Substitutions in a minibinder against a Streptomycetaceae CHASE domain-containing protein

The target is a CHASE domain-containing protein from Streptomycetaceae, possibly a single domain of it.

Target sequence: MTTQTWSVLVEIDATNVSDEAHDHVLGALSEYAVNTTTVSNGNLGVILSVTATGVAEAAQIAVALVLAAAPADLSDHPAVGVEVVTEAEQERRAMDTAR

Starting binder sequence: SKIERIIELLKQIFAQSKNTERLEGNLEFAIEPLDIEDEYVKQNIEELYKNIKRYKKQIEKLKEELKEVLN

Backbone model:
């Protein structure tokens, strides 16, 4: 089996997320090249890199990591979406949105 | 132990420094070919800047902890 790096966006059903919660997520997941963002509906998005053999495994690992890293004020908020692409595809998409 | 704490602090500083550099590169890319009036572009730039500041603040705290352990 061959592993590769996946870029995963995990959407948490939470809006107006505090600076302290952002700090906590960024620190806890720092080894996974984490970033946080606000998705278009206002929910918290957590973007991280995971090594996995396939897209389904990457999604499972990423969701578990994000939920484990959630501070107390996010613990009642479920993951409601996940998007997985290869790291290469994420980089290609980022360049395309630059116009 | 004291040595184990030092190693952990250095690992955290290194990881967060790498992430800071990555986000700074993303920010430079995001502003270079600009339609600055696009609301999605503005939001992305603001979020990158905020997270860079969050990492830099956390790195400073980790460095202060390291100084205290080394005392």
């Amino acid at each position: 089996m061959t592993t590769q790096t996946w870029s995963v966006l995990v959407e948490i059903d939470a809006t107006n997320v505090s600076d302290e919660a952002h700090d906590h997520v960024l620190g806890a997941l720092s080894e996974y090249a984490v970033n946080t963002t606000t998705v278009s509906n206002g929910n918290l998005g957590v973007i991280l890199s995971v090594t996995a053999t396939g897209v389904a495994e990457a999604a499972q690992i990423a969701v578990a990591l994000v939920l484990a890293a959630a501070p107390a004020d996010l613990s009642d908020h479920p993951a409601v979406g996940v998007e997985v692409v290869t790291e290469a595809e994420q980089e290609r998409r980022a360049m395309d949105t630059a116009r | 132990s004291k040595i184990e704490r030092i190693i952990e602090l250095l690992k955290q500083i290194f990881a967060q420094s790498k992430n800071t550099e990555r986000l700074e590169g993303n920010l430079e890319f995001a502003i270079e070919p600009l339609d600055i009036e696009d609301e999605y572009v503005k939001q992305n730039i603001e979020e990158l800047y905020k997270n860079i500041k969050r990492y830099k603040k956390q790195i400073e705290k980790l460095k202060e902890e390291l100084k205290e352990v080394l005392n």

Nothing here is measured in a laboratory: both the structures and the effects of substitutions are computed predictions.

The first trial changes leucine 23 to glutamate in the starting binder, the initial reference, and gives a far poorer predicted binder. Leu23, in the first helix, rests against target Asn35. With glutamate the binder cannot be placed reliably, perhaps because a charge is costly to bury here.

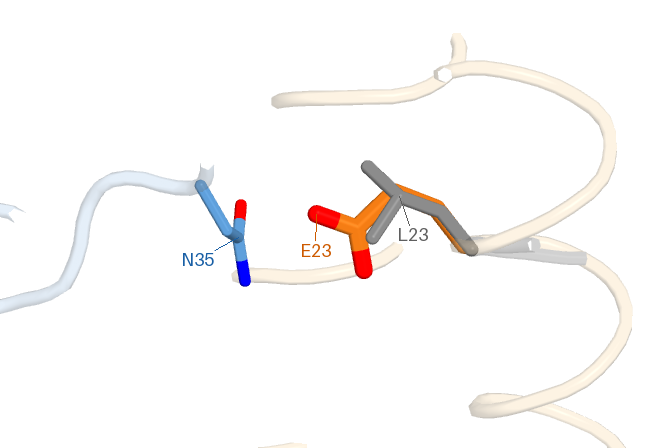
Leucine 23 to glutamate near target Asn35, overlaid on the reference pose, with the old side chain gray, the new orange and the target blue. Only one of the repeated predictions is pictured each time, with dashes for its possible hydrogen bonds; some don't hold up in repeat predictions, and the text doesn't count them.

Changing aspartate 38 to leucine, in the binder's loop, brings a large predicted loss. Asp38 only grazes target Arg99, which hardly explains why the variant lacks a dependable binding mode. The aspartate may support the loop's shape or supply a favorable charge.

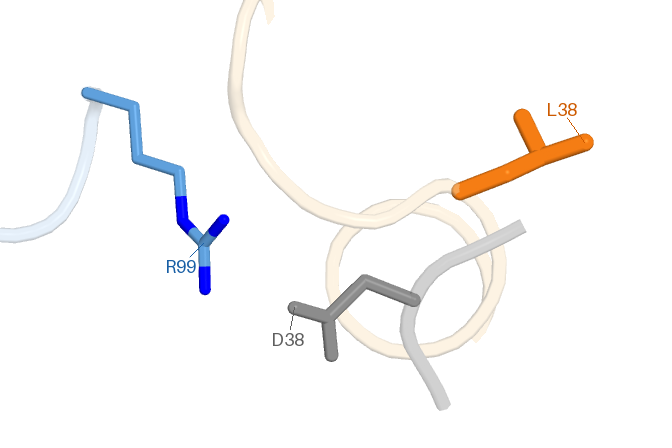
Aspartate 38 to leucine near target Arg99, overlaid on the reference pose.

In the second helix, arginine 54 to histidine is predicted to destabilize the complex greatly. Arg54 forms salt bridges with target Asp19 and Asp23 and lies against His22 and Leu26. Histidine, shorter and mostly neutral, probably cannot replace those bridges, and the variant's placement is uncertain.

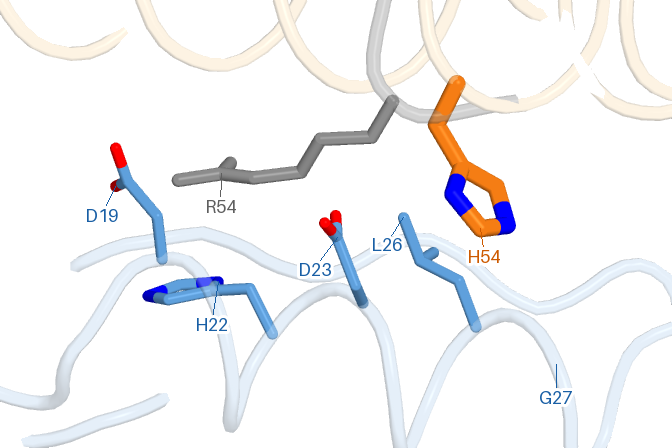
Arginine 54 to histidine, with target Asp19, His22, Asp23 and Leu26.

Phenylalanine 29 to alanine leaves the modelled interaction about the same. The ring, on the first helix, only brushes target Met95 and Ala98, so little seems to be sacrificed when alanine makes no lasting contact. The reference keeps phenylalanine.

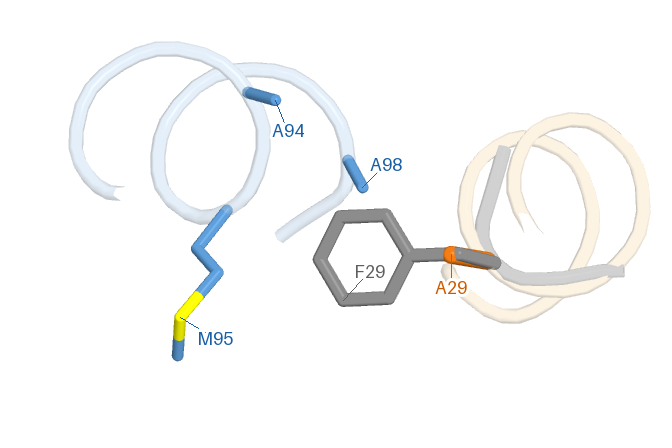
Phenylalanine 29 to alanine, with target Ala94, Met95 and Ala98.

Alanine 15 to histidine yields a better predicted binder, which becomes the reference. Ala15, in the first helix, touches target Ser30, whereas histidine reaches both Ser30 and Glu31. The larger side chain plausibly helps by covering more of this target loop.

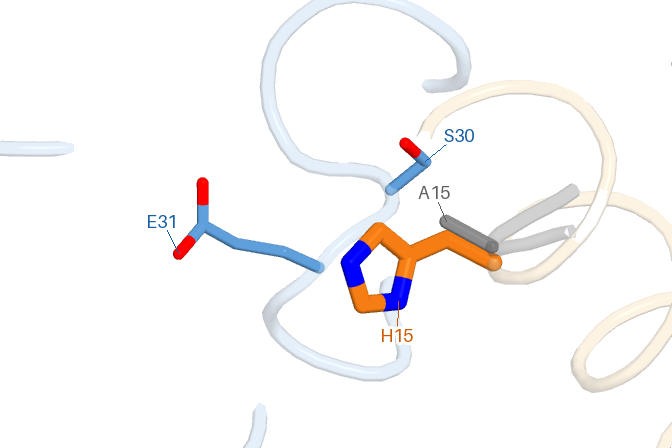
Alanine 15 to histidine, with target Ser30 and Glu31.

Glutamate 47 to aspartate is predicted to be roughly neutral and is not carried forward. From the second helix, Glu47 hydrogen-bonds to target Thr37 and Thr38 and to the Thr38 backbone. The shorter aspartate keeps the Thr37 and backbone bonds but loses its other contacts with Thr38. Binder Gln43 now meets that threonine, possibly compensating.

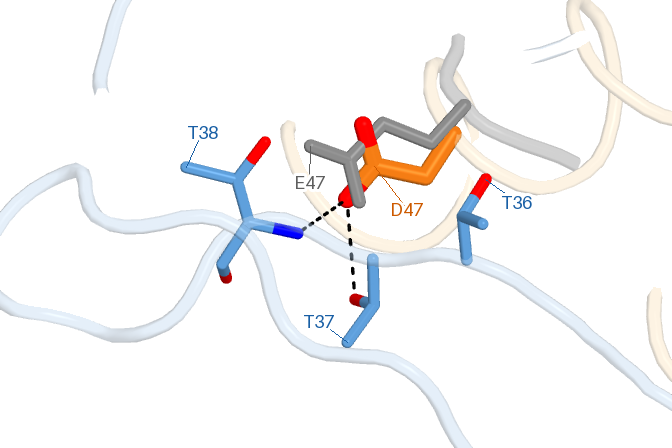
Glutamate 47 to aspartate, with target Thr36, Thr37 and Thr38.

With leucine 23 to histidine, the modelled interaction gets much weaker. No trustworthy arrangement emerges once the leucine against target Asn35 is replaced. Histidine is usually uncharged, so polarity or shape may matter here as well as charge.

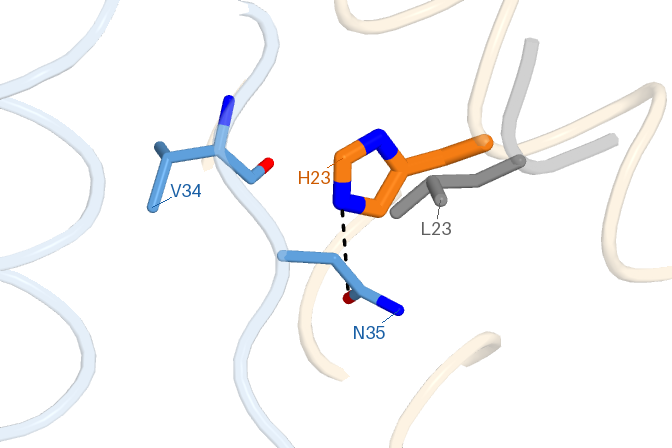
Leucine 23 to histidine, with target Val34 and Asn35.

Glutamate 47 to tryptophan is expected to hurt badly. It removes the carboxylate that bonds to target Thr37 and Thr38, and the binder's position becomes unclear. Since aspartate is tolerated, this site probably suits a hydrogen-bond acceptor much smaller than an indole ring.

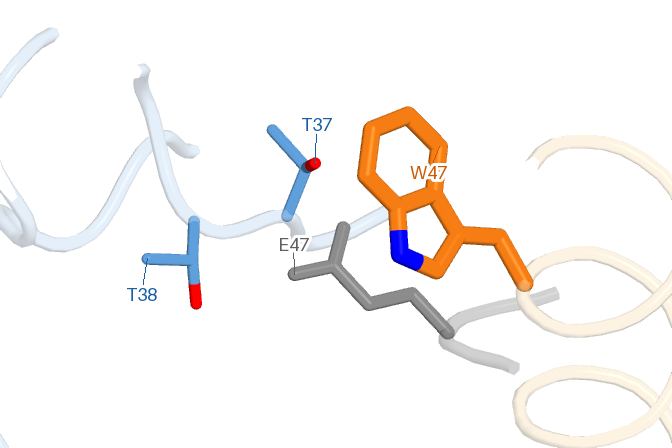
Glutamate 47 to tryptophan, with target Thr37 and Thr38.

Arginine 54 to serine produces a large predicted loss, with no well-defined complex. Serine offers neither the charge to pair with target Asp19 and Asp23 nor the length to lie along His22 and Leu26. Like histidine, it points to a need for a long, positive side chain.

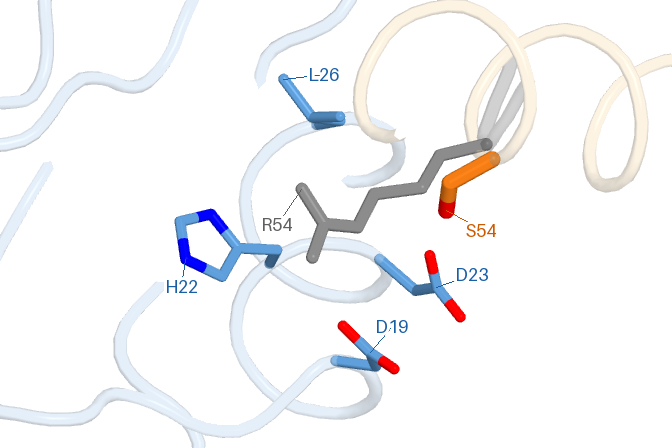
Arginine 54 to serine, overlaid on the reference pose, with target Asp19, His22, Asp23 and Leu26.

Tyrosine 55 to histidine makes little predicted difference, and tyrosine stays. Both rings sit against target Leu26 from the second helix, but only tyrosine hydrogen-bonds to the backbone of target Val34. That bond appears dispensable while a ring remains.

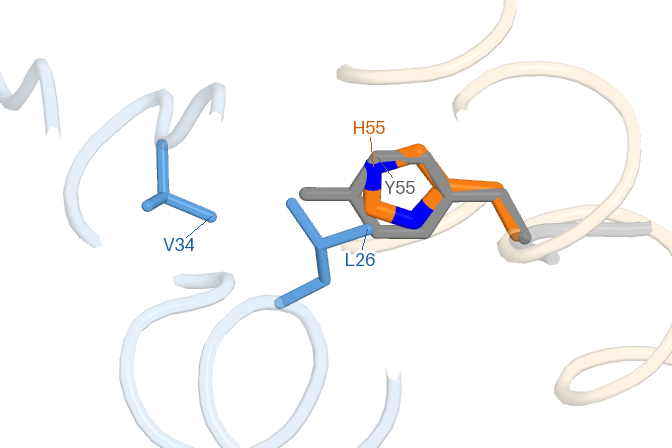
Tyrosine 55 to histidine, with target Leu26 and Val34.

Proline 33 to tyrosine is predicted to stabilize the complex and joins the reference. Pro33, at the end of the first helix, has no consistent target contact. Tyrosine only skims target Ala98, and binder Gln16 loses touch with target Ser30, so the contacts do not explain the gain. Removing proline may let the helix end settle more favorably.

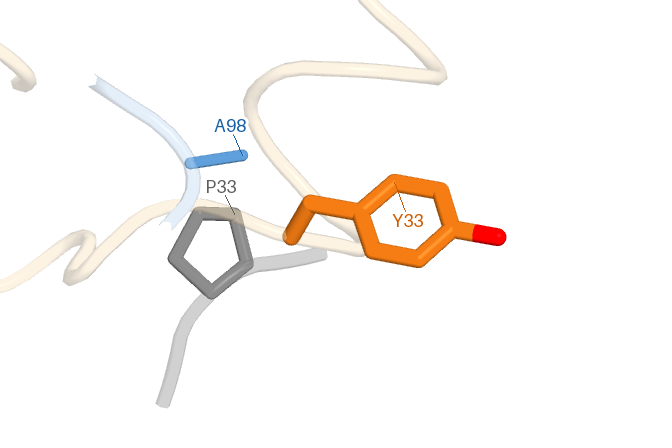
Proline 33 to tyrosine near target Ala98, with the old binder overlaid on the new pose.

Phenylalanine 29 to tyrosine gives a predicted gain and is carried forward. Phe29 by now rests on target Ala98, while tyrosine lies against Met95. Binder Leu34 also gains contact with target Met95 and Asp96, and binder Tyr40 with target Thr97. The benefit may come from a closer overall fit around the target's C-terminal segment.

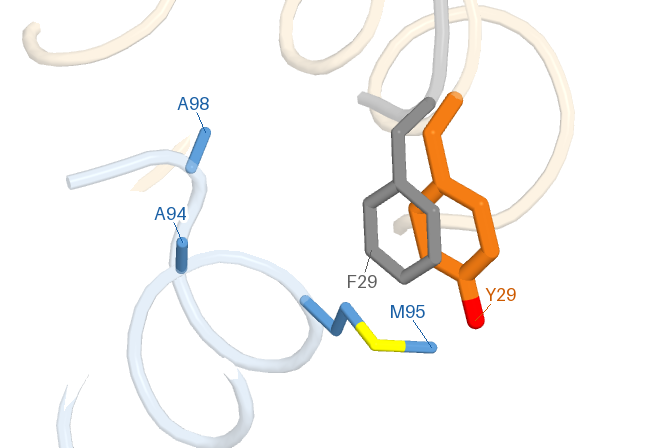
Phenylalanine 29 to tyrosine, with target Ala94, Met95 and Ala98.

Valine 41 to arginine, in the second helix, makes a far poorer predicted binder. Valine scarcely reaches target Thr97, whereas arginine hydrogen-bonds to the backbone of Thr97, Ala98 and Arg99. However, binder Leu34 loses its hold on target Met95, Asp96 and Thr97. The new bonds apparently fail to repay the lost packing.

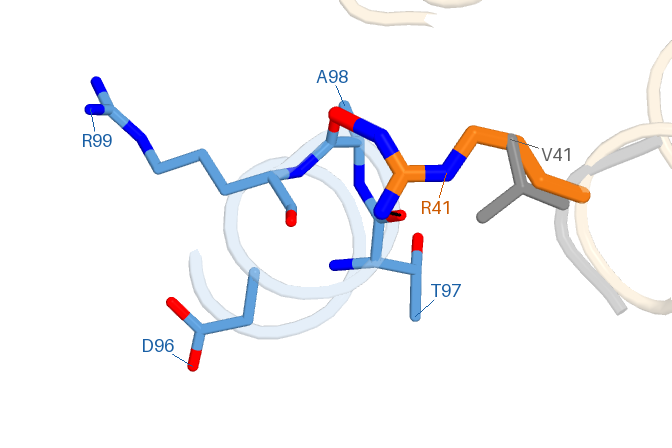
Valine 41 to arginine, with target Asp96 through Arg99.

Leucine 23 to asparagine weakens the modelled interaction sharply. A hydrogen bond replaces the packing against target Asn35. Binder Gln16 and Ala30 gain contacts with target Leu26 and Ala98, respectively, while binder Asn44 and Glu47 lose packing against target Ala98 and Thr38. Together with glutamate and histidine, this suggests that position 23 needs leucine's nonpolar surface.

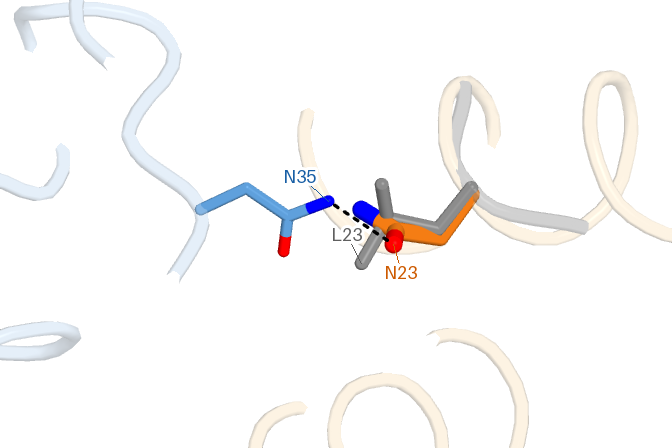
Leucine 23 to asparagine, with target Asn35.

Asparagine 51 to methionine is predicted to destabilize the complex severely. Asn51, in the second helix, touches target Leu26 and hydrogen-bonds to Asn35 and Thr36, including the Thr36 backbone. Methionine cannot reproduce that network, which may be why the variant has no reliable placement.

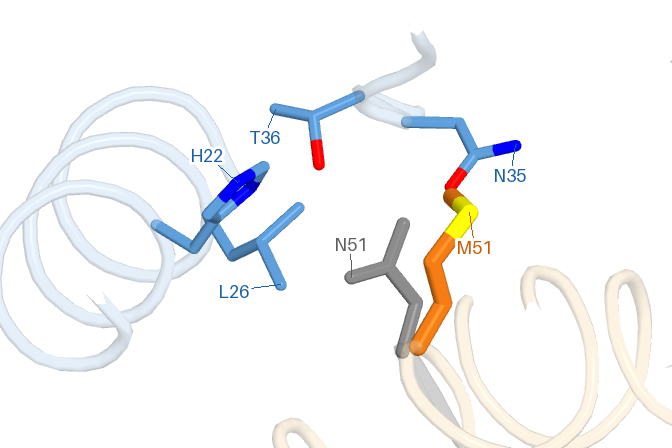
Asparagine 51 to methionine, overlaid on the reference pose, with target Leu26, Asn35 and Thr36.

For asparagine 19 to serine, the predicted loss is large. Asn19, in the first helix, bonds to the backbone of target Ser30 and rests against Ala33. Serine, presumably too short, only brushes both, and a new salt bridge between binder Lys57 and target Asp23 does not make up the difference.

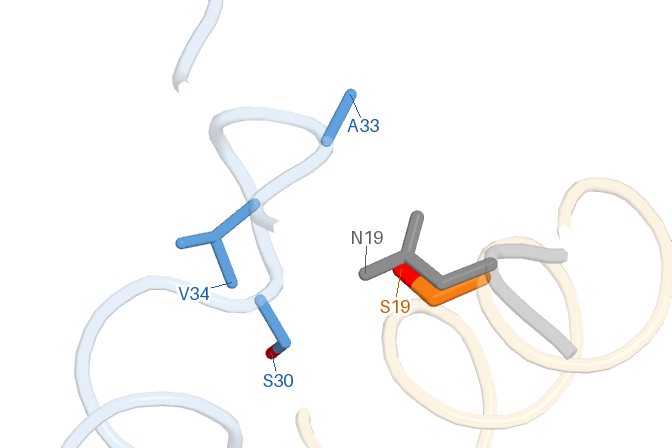
Asparagine 19 to serine, with target Ser30, Ala33 and Val34.

Asparagine 51 to arginine is expected to hurt greatly and leaves the binding geometry unresolved. Arginine can donate hydrogen bonds, but is probably too long to take over those with target Asn35 and Thr36. As with methionine, the result suggests a site fitted to a compact amide.

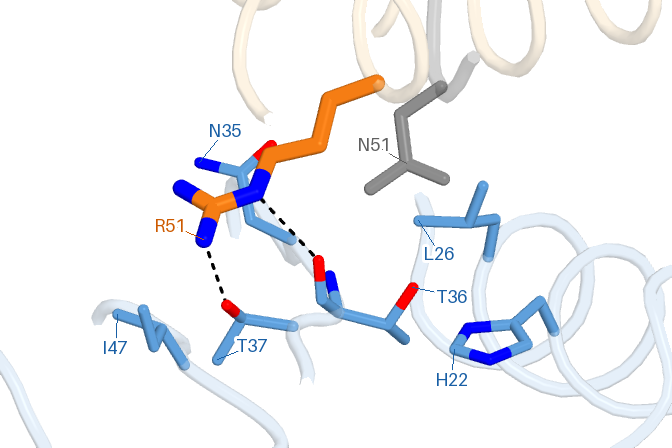
Asparagine 51 to arginine, with target His22, Leu26, Asn35 and Thr36.

Arginine 22 to glutamate leaves predicted binding essentially unchanged and is not adopted. Either side chain makes only glancing contact with target Ala33 from the first helix, which probably explains why reversing the charge matters so little.

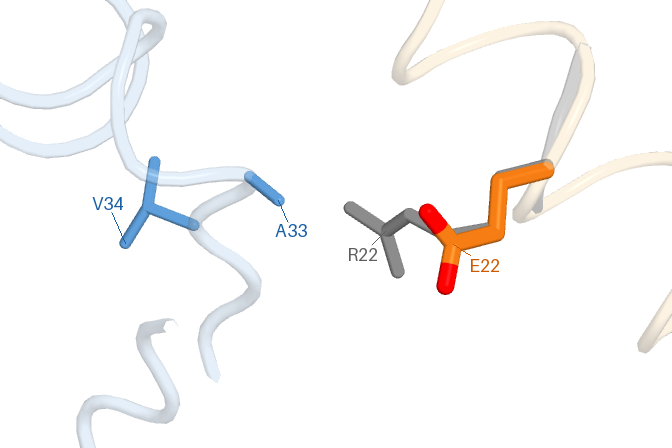
Arginine 22 to glutamate, with target Ala33 and Val34.

The best design in the series combines alanine 15 to histidine, phenylalanine 29 to tyrosine and proline 33 to tyrosine. It is a far better predicted binder than the start, and its interface is modelled with confidence.

Final binder sequence: SKIERIIELLKQIFHQSKNTERLEGNLEYAIEYLDIEDEYVKQNIEELYKNIKRYKKQIEKLKEELKEVLN

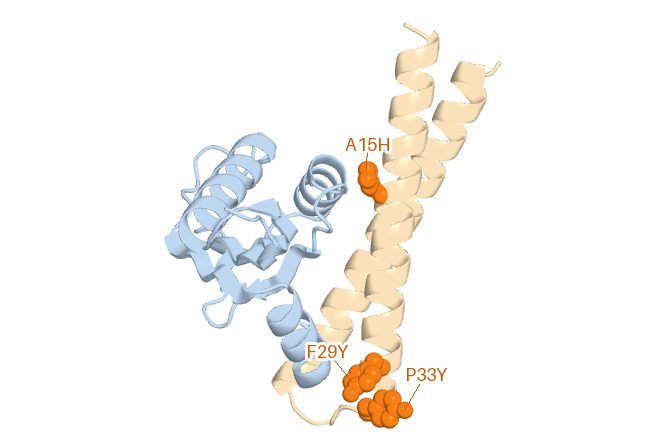
The final complex, with the target pale blue, the binder pale orange and side chains that differ from the start as orange spheres.

The predictions favor a binder whose second helix presents a long, positive Arg54 to the acidic patch around target Asp19, a compact Asn51 amide to target Asn35 and Thr36, and an acid at position 47 to target Thr37 and Thr38. Tyrosine or histidine at position 55 serves against target Leu26. On the first helix, they favor nonpolar Leu23 against target Asn35, Asn19 reaching the backbone of target Ser30, and His15 over target Ser30 and Glu31. Near the target's C-terminus, they prefer binder Tyr29 and Tyr33, with Leu34 lying along target Met95 to Ala98.

Binder position 22 tolerates charge reversal, but the predictions argue against polar replacements for Leu23, shorter residues at 19 or 54, larger ones at 47 or 51, leucine in place of Asp38, and arginine at 41. New hydrogen bonds are not expected to help where they come at the cost of existing packing.